# Interface edits in an antibody Fv designed against UPF0102 protein OMM_06521

Target, OMM_06521 from Desulfobacterales: MKDKRHQLGKDSETLAVNYLLENGYTIIQRNFRTKGGEIDIIARENNTLVFVEVKSRTSTRYGHALQSLTHRQKKRLTKTALMYLHQHQMKNQSARFDVVAIQKKQYTGTDIRLIKNAFEIMS

Starting Fv: VH: QVQLVQSGAEVKKPGSSVKVSCKASGYLFTYYAMHWVRQAPGQGLEWMGVIDPYDDITDYNQRFKGRVTITADESTSTAYMELSSLRSEDTAVYYCARPSSRNWGLGYWGQGTLVTVSS VL: DIVMTQTPLSLSVTPGQPASISCRSSRSLLDSDGDTLLHWYLQKPGQSPQLLIYKVSDRRIGVPDRFSGSGSGTDFTLKISRVEAEDVGVYYCSQSLDYPYTFGQGTKLEIK

The two are predicted to dock like this:
């Protein structure tokens, strides 16, 4: 069996971008970084700005990929998203967080889920 | 853009074999299974089998067991379906199809390849 | 194999009127992740099949909202609230719970 664990990590953002495009999103930016954190993908669905976190796993043993986001991680993502909105003067912009969860299933391809409104902005 | 482009129509004699190709583009080939589905004239859809190009594991509809072979070539992003010992009832349009996500329906289909088996 | 049974096999509809297609599976299509793996395809004349609705009720991007799916367990329904000329073709339900994947016999939709 080929060891593709590192390859999935490298490919996961591309899989997510492609899945978002297939579902009618447009991509604004990838890998937006601040000193306090990073947003994997910034996209748009209709008139809504969408901040997207990509999570991937090679097994279902530990549950869904979404279940791995900690309170601390959500706070960091929220802070980074608010910085993006501030920098672009988007105080009236409709915005949300989505998660693209990627699970490599044994031999039957890849399970890709788009979870809209995956969590609320945290203070 | 996901595209699945199949090889052209074929006319075959009974007892021979046919090999249909399906060239994939616009996505990461090894992350999605490739399915084969056929449709006899005026009939419904019949699933033939699947390959996972990641590890080349296959599963076949038992109706075709021993006659169908599905392969994939990662270097060319191309899947193949070979059907042997052809009979007149194998006359059909043969499709390759890729799921949208693992088992959430077949979201992308090739254009179809007509295989006609006649004496 | 999981048997998929569609009714009716043929349907003739006045434009603007609703249409309803039933699909029954020989066993539950609920998987271990809580998804029900029932899908609907449309094959327009001379074309490859296209996925309309997956997992019972989720519309594929670009599918008009006049198409809706419902059901659970073994009984499923595809509804078209107002049939249009472009809806002509053969509709198939399908399951992806177990190999071999299986399809209903098809329902031919025509405009009268």
């Amino acid at each position: 069996m080929k060891d593709k664990r590192h390859q999935l990590g490298k490919d996961s953002e591309t899989l997510a971008v492609n899945y978002l495009l297939e579902n009618g999103y447009t991509i604004i930016q990838r890998n937006f970084r601040t000193k306090g954190g990073e947003i994997d993908i910034i996209a748009r669905e209709n008139n809504t700005l969408v901040f997207v976190e990509v999570k991937s796993r090679t097994s279902t043993r530990y549950g869904h990929a979404l279940q791995s986001l900690t309170h601390r991680q959500k706070k960091r993502l929220t802070k980074t998203a608010l910085m993006y909105l501030h920098q672009h003067q988007m105080k009236n912009q409709s915005a949300r967080f989505d998660v693209v969860a990627i699970q490599k299933k044994q031999y039957t391809g890849t399970d890709i889920r788009l979870i809209k409104n995956a969590f609320e902005i945290m203070s | 853009q996901v595209q699945l482009v199949q090889s052209g129509a074929e006319v075959k004699k009974p007892g021979s074999s046919v090999k249909v190709s399906c060239k994939a583009s616009g996505y990461l080939f090894t992350y999605y299974a490739m399915h084969w589905v056929r449709q006899a004239p005026g009939q419904g859809l019949e699933w033939m089998g699947v390959i996972d190009p990641y590890d080349d594991i296959t599963d076949y509809n038992q109706r075709f067991k021993g006659r169908v072979t599905i392969t994939a070539d990662e270097s060319t992003s191309t899947a193949y379906m070979e059907l042997s010992s052809l009979r007149s009832e194998d006359t059909a349009v043969y499709y390759c199809a890729r799921p949208s996500s693992r088992n959430w329906g077949l979201g992308y289909w090739g254009q179809g390849t007509l295989v006609t088996v006649s004496s | 194999d999981i048997v998929m049974t569609q009714t009716p096999l043929s349907l003739s509809v006045t434009p603007g009127q609703p249409a309803s297609i039933s699909c029954r599976s020989s066993r539950s299509l609920l998987d271990s992740d809580g998804d029900t793996l029932l899908h609907w395809y449309l094959q327009k004349p001379g074309q490859s099949p296209q996925l309309l609705i997956y997992k019972v009720s989720d519309r594929r991007i670009g599918v008009p909202d006049r198409f809706s799916g419902s059901g659970s367990g073994t009984d499923f329904t595809l509804k078209i609230s107002r049939v249009e000329a472009e809806d002509v073709g053969v509709y198939y339900c399908s399951q992806s719970l177990d190999y071999p994947y299986t399809f209903g016999q098809g329902t031919k939709l025509e405009i009268k």

The site comprised a helical face of the target (K4 to N23) and two strands with their connecting turn (K104 to R113). Heavy-chain CDR-H1 bridged these elements, CDR-H2 and CDR-H3 engaged mainly the strands, and light-chain aspartates paired with target K105 and R113.

All structures and binding outcomes were computed, not measured. Numbering is sequential along each chain. Each candidate was made from, and compared with, the incumbent, the best design up to that point.

## 1. Heavy-chain I57→V/N103→R

With heavy-chain I57→V/N103→R, predicted affinity improved. Valine lay against target Y107 as isoleucine had, and neither residue at 103 made a stable target contact, so the contacts did not explain the gain. Both edits were carried forward.

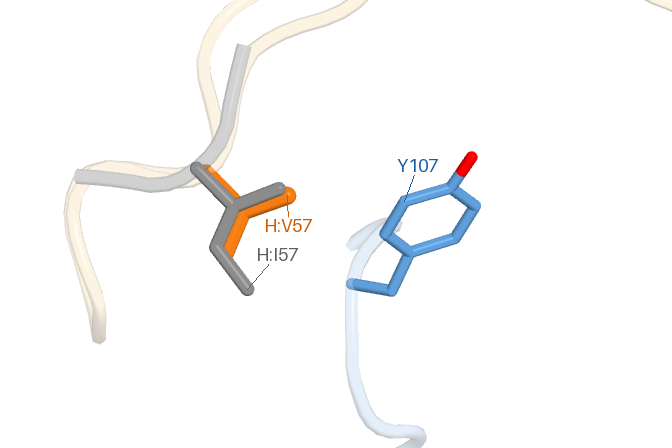
Heavy-chain I57→V beside target Y107, with the old side chain gray, the new one orange and the target blue. Only one of the repeated predictions is pictured each time, with dashes for its possible hydrogen bonds; the text counts only contacts that most of the models share.

## 2. Heavy-chain A33→L/R102→G

The heavy-chain A33→L/R102→G candidate was predicted to bind more tightly than the incumbent. Leucine packed against target T108 and G109, which alanine had only grazed. Glycine gave up arginine's side-chain contacts but kept the backbone hydrogen bond to target T110 and removed a positive charge near target K105. Better packing or reduced repulsion may have outweighed the losses, which included hydrogen bonds from heavy-chain D52. Both edits were retained.

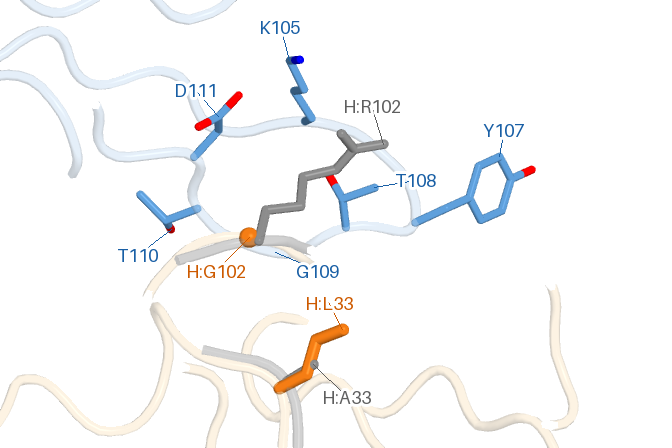
Heavy-chain A33→L/R102→G with target K105 and Y107 through D111.

## 3. Heavy-chain G26→T/L28→F

Modelling suggested that heavy-chain G26→T/L28→F might well bind less tightly than the incumbent. Position 26 remained peripheral. Leucine 28 had rested on target D11, T14 and L15, whereas phenylalanine met T14 and N18, so the ring may have fitted this stretch of helix less well. The incumbent stood.

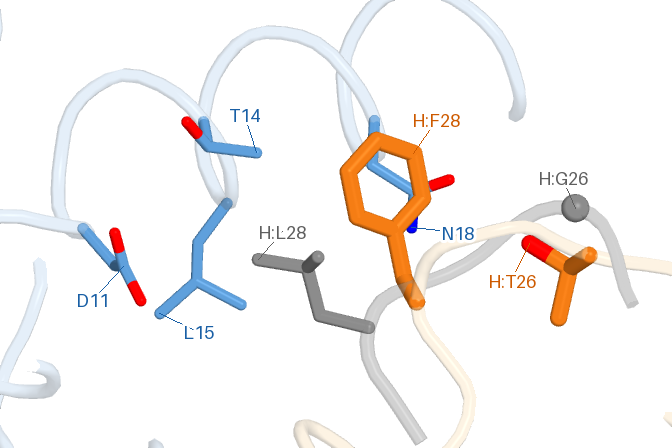
Heavy-chain G26→T/L28→F with target D11, T14, L15 and N18.

## 4. Heavy-chain Y31→V/R98→F

With heavy-chain Y31→V/R98→F, predicted affinity worsened sharply. Valine still touched target L15 and T110 but lost tyrosine's packing on L8 and D11 and its hydrogen bonds to the helix. Phenylalanine 98 abolished the salt bridge to target E22. Either loss could account for the decline, and neither edit was kept.

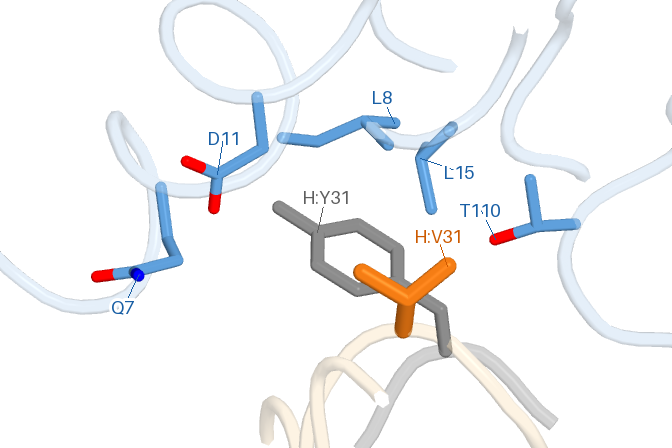
Heavy-chain Y31→V with target Q7, L8, D11, L15 and T110.

## 5. Heavy-chain S101→L/W104→K

The heavy-chain S101→L/W104→K candidate was predicted to bind far more loosely than the incumbent and was discarded. No reliable binding orientation emerged. Serine had hydrogen-bonded to the backbone of target I112, and tryptophan had lain against target R113. Leucine cannot make that side-chain bond, and lysine might have been repelled by the arginine.

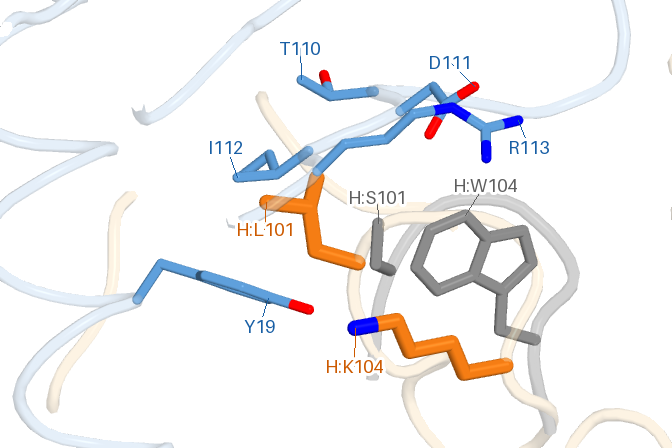
Heavy-chain S101→L/W104→K laid onto the incumbent's pose, with target Y19 and T110 through R113.

## 6. Heavy-chain L33→N/Y54→W/W104→Y

By prediction, heavy-chain L33→N/Y54→W/W104→Y might well bind as tightly as the incumbent. Asparagine traded leucine's packing for a hydrogen bond to the backbone of target Y107. Tryptophan 54 preserved packing on target K4 and K104, while tyrosine 104 stayed against target R113 and added hydrogen bonds to it and D111. The exchanged aromatic rings appeared to do similar work. The edits were not adopted.

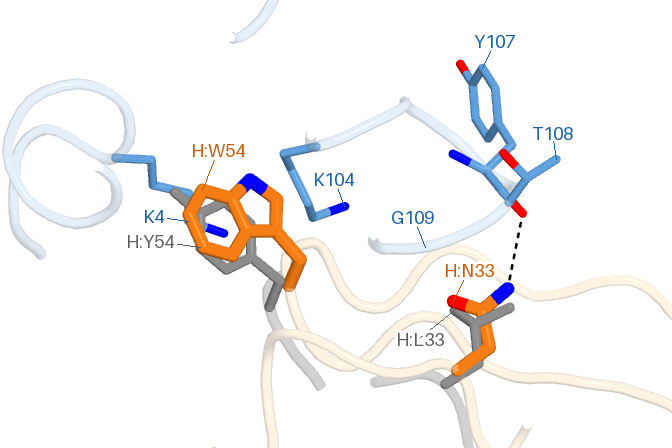
Heavy-chain L33→N/Y54→W with target K4, K104 and Y107 through G109.

## 7. Heavy-chain G102→E/Y108→Q

With heavy-chain G102→E/Y108→Q, computed affinity fell steeply, and the Fv could not be placed with confidence. Glycine had bonded to target T110 through its backbone, and glutamate may have crowded that pairing or repelled target D111. Glutamine removed the ring that had packed against and hydrogen-bonded to target E22. The incumbent remained.

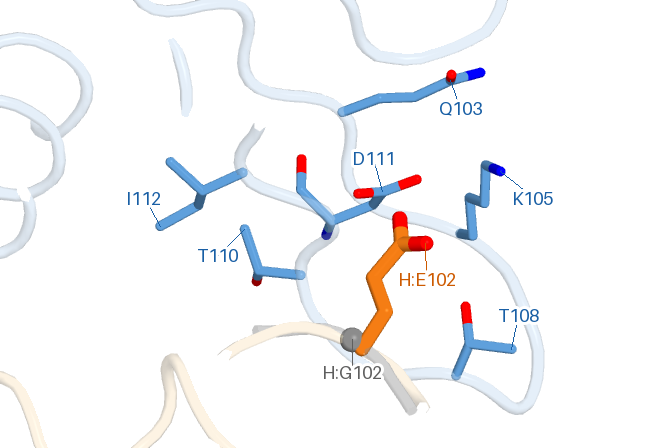
Heavy-chain G102→E laid onto the incumbent's pose, near target K105, T108, T110 and D111.

## 8. Heavy-chain S101→T/R103→G

The heavy-chain S101→T/R103→G candidate was expected to bind much more weakly than the incumbent and was dropped. It gave no dependable pose. Serine had contacted target Y19 and I112, and arginine by then rested on target T108. Threonine retains a hydroxyl, but its methyl may have fitted poorly, or glycine may have made CDR-H3 too flexible.

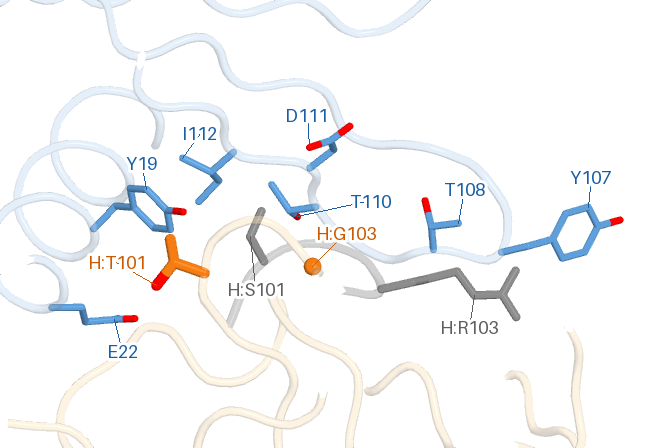
Heavy-chain S101→T/R103→G laid onto the incumbent's pose, near target Y19, T108 and I112.

## 9. Heavy-chain G26→R/light-chain I61→V

Modelling indicated that heavy-chain G26→R/light-chain I61→V might well match the incumbent in affinity. Arginine found no lasting partner where glycine had brushed target N18. In CDR-L2, valine kept contact with target N23 but no longer reached G24. Both positions seemed tolerant of these edits, which were not carried forward.

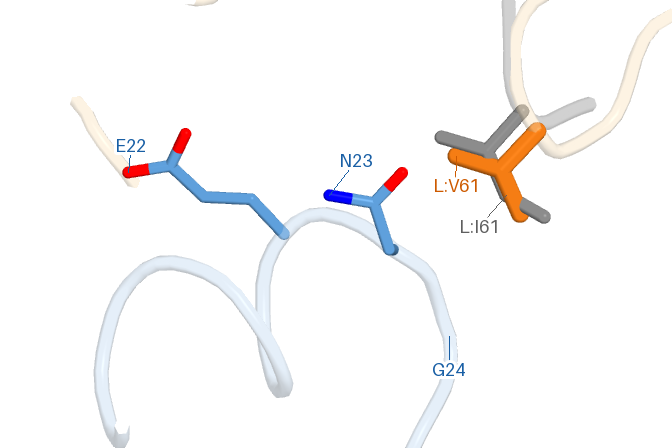
Light-chain I61→V with target E22, N23 and G24.

## 10. Heavy-chain L33→N/W104→I

With heavy-chain L33→N/W104→I, predicted affinity worsened greatly, and no trustworthy complex was obtained. The replaced residues had packed against target T108, G109 and R113. Because asparagine 33 had been tolerated in candidate 6, loss of the aromatic ring beside R113 was the likelier cause, although it was not tested alone. Both edits were set aside.

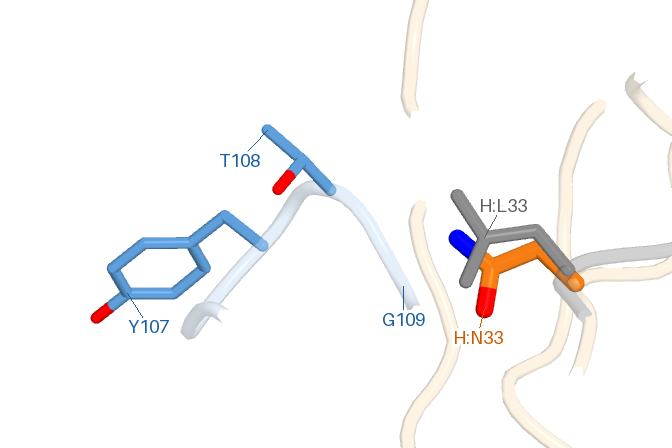
Heavy-chain L33→N laid onto the incumbent's pose, with target Y107, T108 and G109.

## 11. Heavy-chain T30→K/S100→L/L106→F

The heavy-chain T30→K/S100→L/L106→F candidate was predicted to bind more tightly than the incumbent and replaced it. Lysine came just within reach of target Q7 and D11. Leucine 100, like serine, only skimmed target Y19 and E22, and position 106 made no stable target contact before or after. These contacts left the gain unexplained; attraction to D11 or firmer support of CDR-H3 were possibilities.

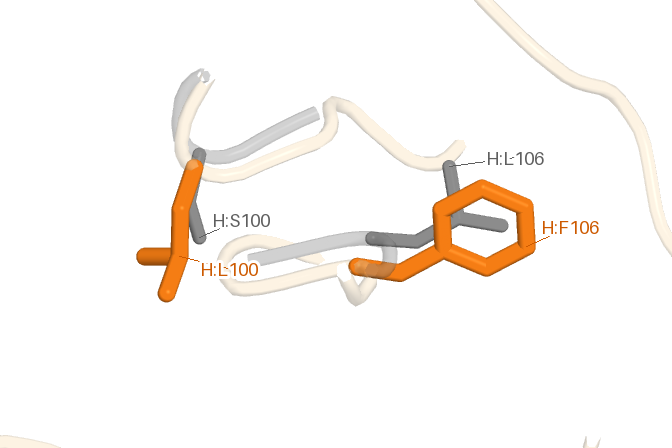
Heavy-chain S100→L/L106→F, with no target residue close enough to be drawn.

## 12. Heavy-chain L33→Y/Y54→E/Y108→D

By prediction, heavy-chain L33→Y/Y54→E/Y108→D might well bind far less tightly than the incumbent. Tyrosine 33 added hydrogen bonds to the target backbone from Y107 to G109. Glutamate 54 formed a salt bridge with target K104 but lost the hydrogen bond to K4. Aspartate 108 relinquished target E22, plausibly through charge repulsion, and heavy-chain Y32 left target I112. The new polar contacts apparently did not compensate, and the incumbent stood.

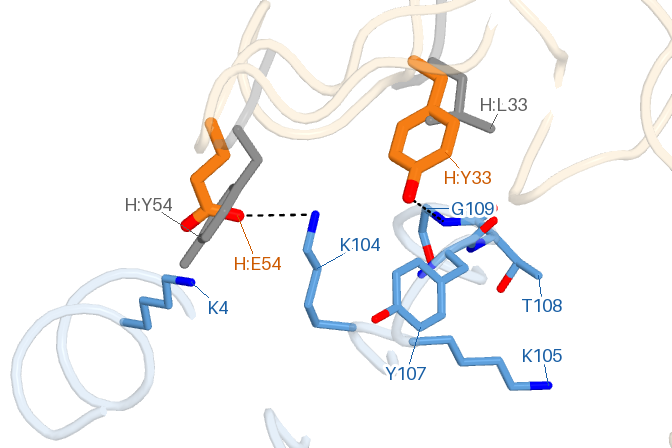
Heavy-chain L33→Y/Y54→E with target K4, K104, K105 and Y107 through G109.

## 13. Heavy-chain Y32→V/D55→N/G102→Y

With heavy-chain Y32→V/D55→N/G102→Y, modelled affinity dropped sharply. Valine could not reach target I112 as tyrosine had, and position 55 remained marginal. Tyrosine 102 kept the backbone bond to target T110 and added packing on K105, T108 and D111, but heavy-chain Y31 and R103 lost packing on that strand. Either the missing ring at 32 or the added bulk at 102 may have been responsible. The edits were rejected.

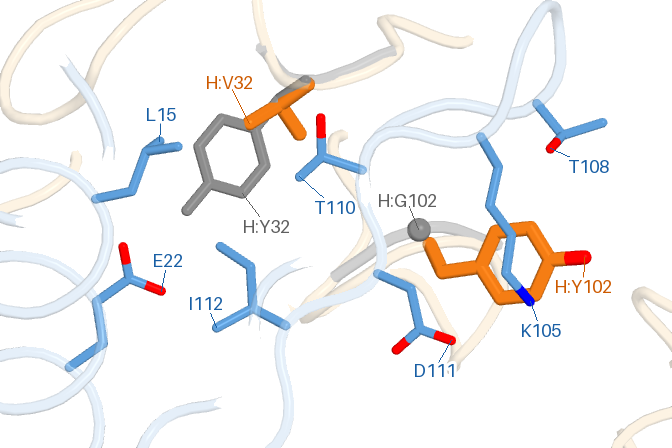
Heavy-chain Y32→V/G102→Y near target L15, K105, T108 and T110 through I112.

## 14. Heavy-chain Y27→S/light-chain D35→W

The heavy-chain Y27→S/light-chain D35→W candidate was predicted to bind far more loosely than the incumbent and was not kept. Tryptophan replaced a salt bridge to target R113 with a glancing contact. Position 27 hardly met the target in either form, yet heavy-chain V2, Y31 and Y32 each lost a packing contact, suggesting that tyrosine 27 had helped shape CDR-H1.

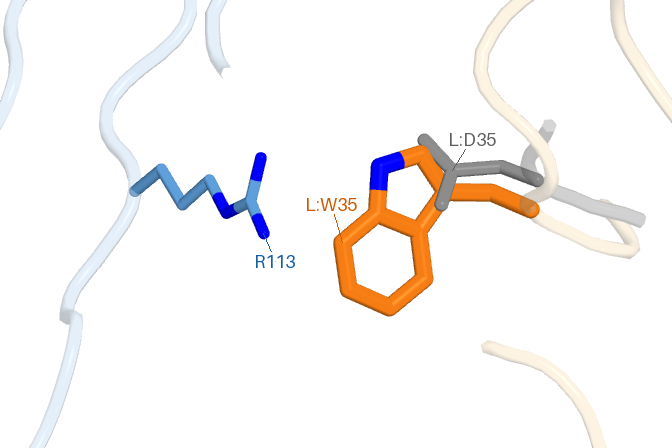
Light-chain D35→W beside target R113.

## Final design and target preferences

Candidate 11 was the best design, with a confidently modelled interface and far better predicted binding than the start. It carried heavy-chain T30→K/A33→L/I57→V/S100→L/R102→G/N103→R/L106→F.

Final Fv: VH: QVQLVQSGAEVKKPGSSVKVSCKASGYLFKYYLMHWVRQAPGQGLEWMGVIDPYDDVTDYNQRFKGRVTITADESTSTAYMELSSLRSEDTAVYYCARPLSGRWGFGYWGQGTLVTVSS VL: DIVMTQTPLSLSVTPGQPASISCRSSRSLLDSDGDTLLHWYLQKPGQSPQLLIYKVSDRRIGVPDRFSGSGSGTDFTLKISRVEAEDVGVYYCSQSLDYPYTFGQGTKLEIK

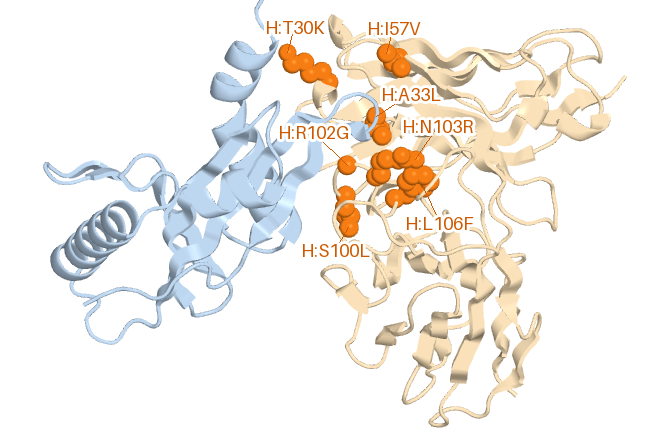
The final complex, with the target pale blue, the binder pale orange and side chains differing from the start as orange spheres.

Because edits came in groups, preferences at single positions remained inferences. Along the target helix, the predictions favored aliphatic heavy-chain L28 and hydrogen-bonding Y31 over target D11 and L15. At target E22, they favored a salt bridge from heavy-chain R98 together with the ring and hydroxyl of heavy-chain Y108.

Along the strands, they favored heavy-chain Y32 against target I112, heavy-chain L33 near the turn, and small heavy-chain S101 and G102 bonded to the target backbone. The basic target residues K4, K104 and R113 suited tyrosine or tryptophan at heavy-chain 54 and 104, with heavy-chain D52 and light-chain D33 and D35 supplying countercharges along the strands.

The predictions argued against enlarging heavy-chain 101 or 102, removing the aromatic rings at heavy-chain 27, 31, 32, 54, 104 or 108, placing acids beside target D11's strand-side neighbour D111 or beside target E22, and breaking the salt bridges to target E22 and R113.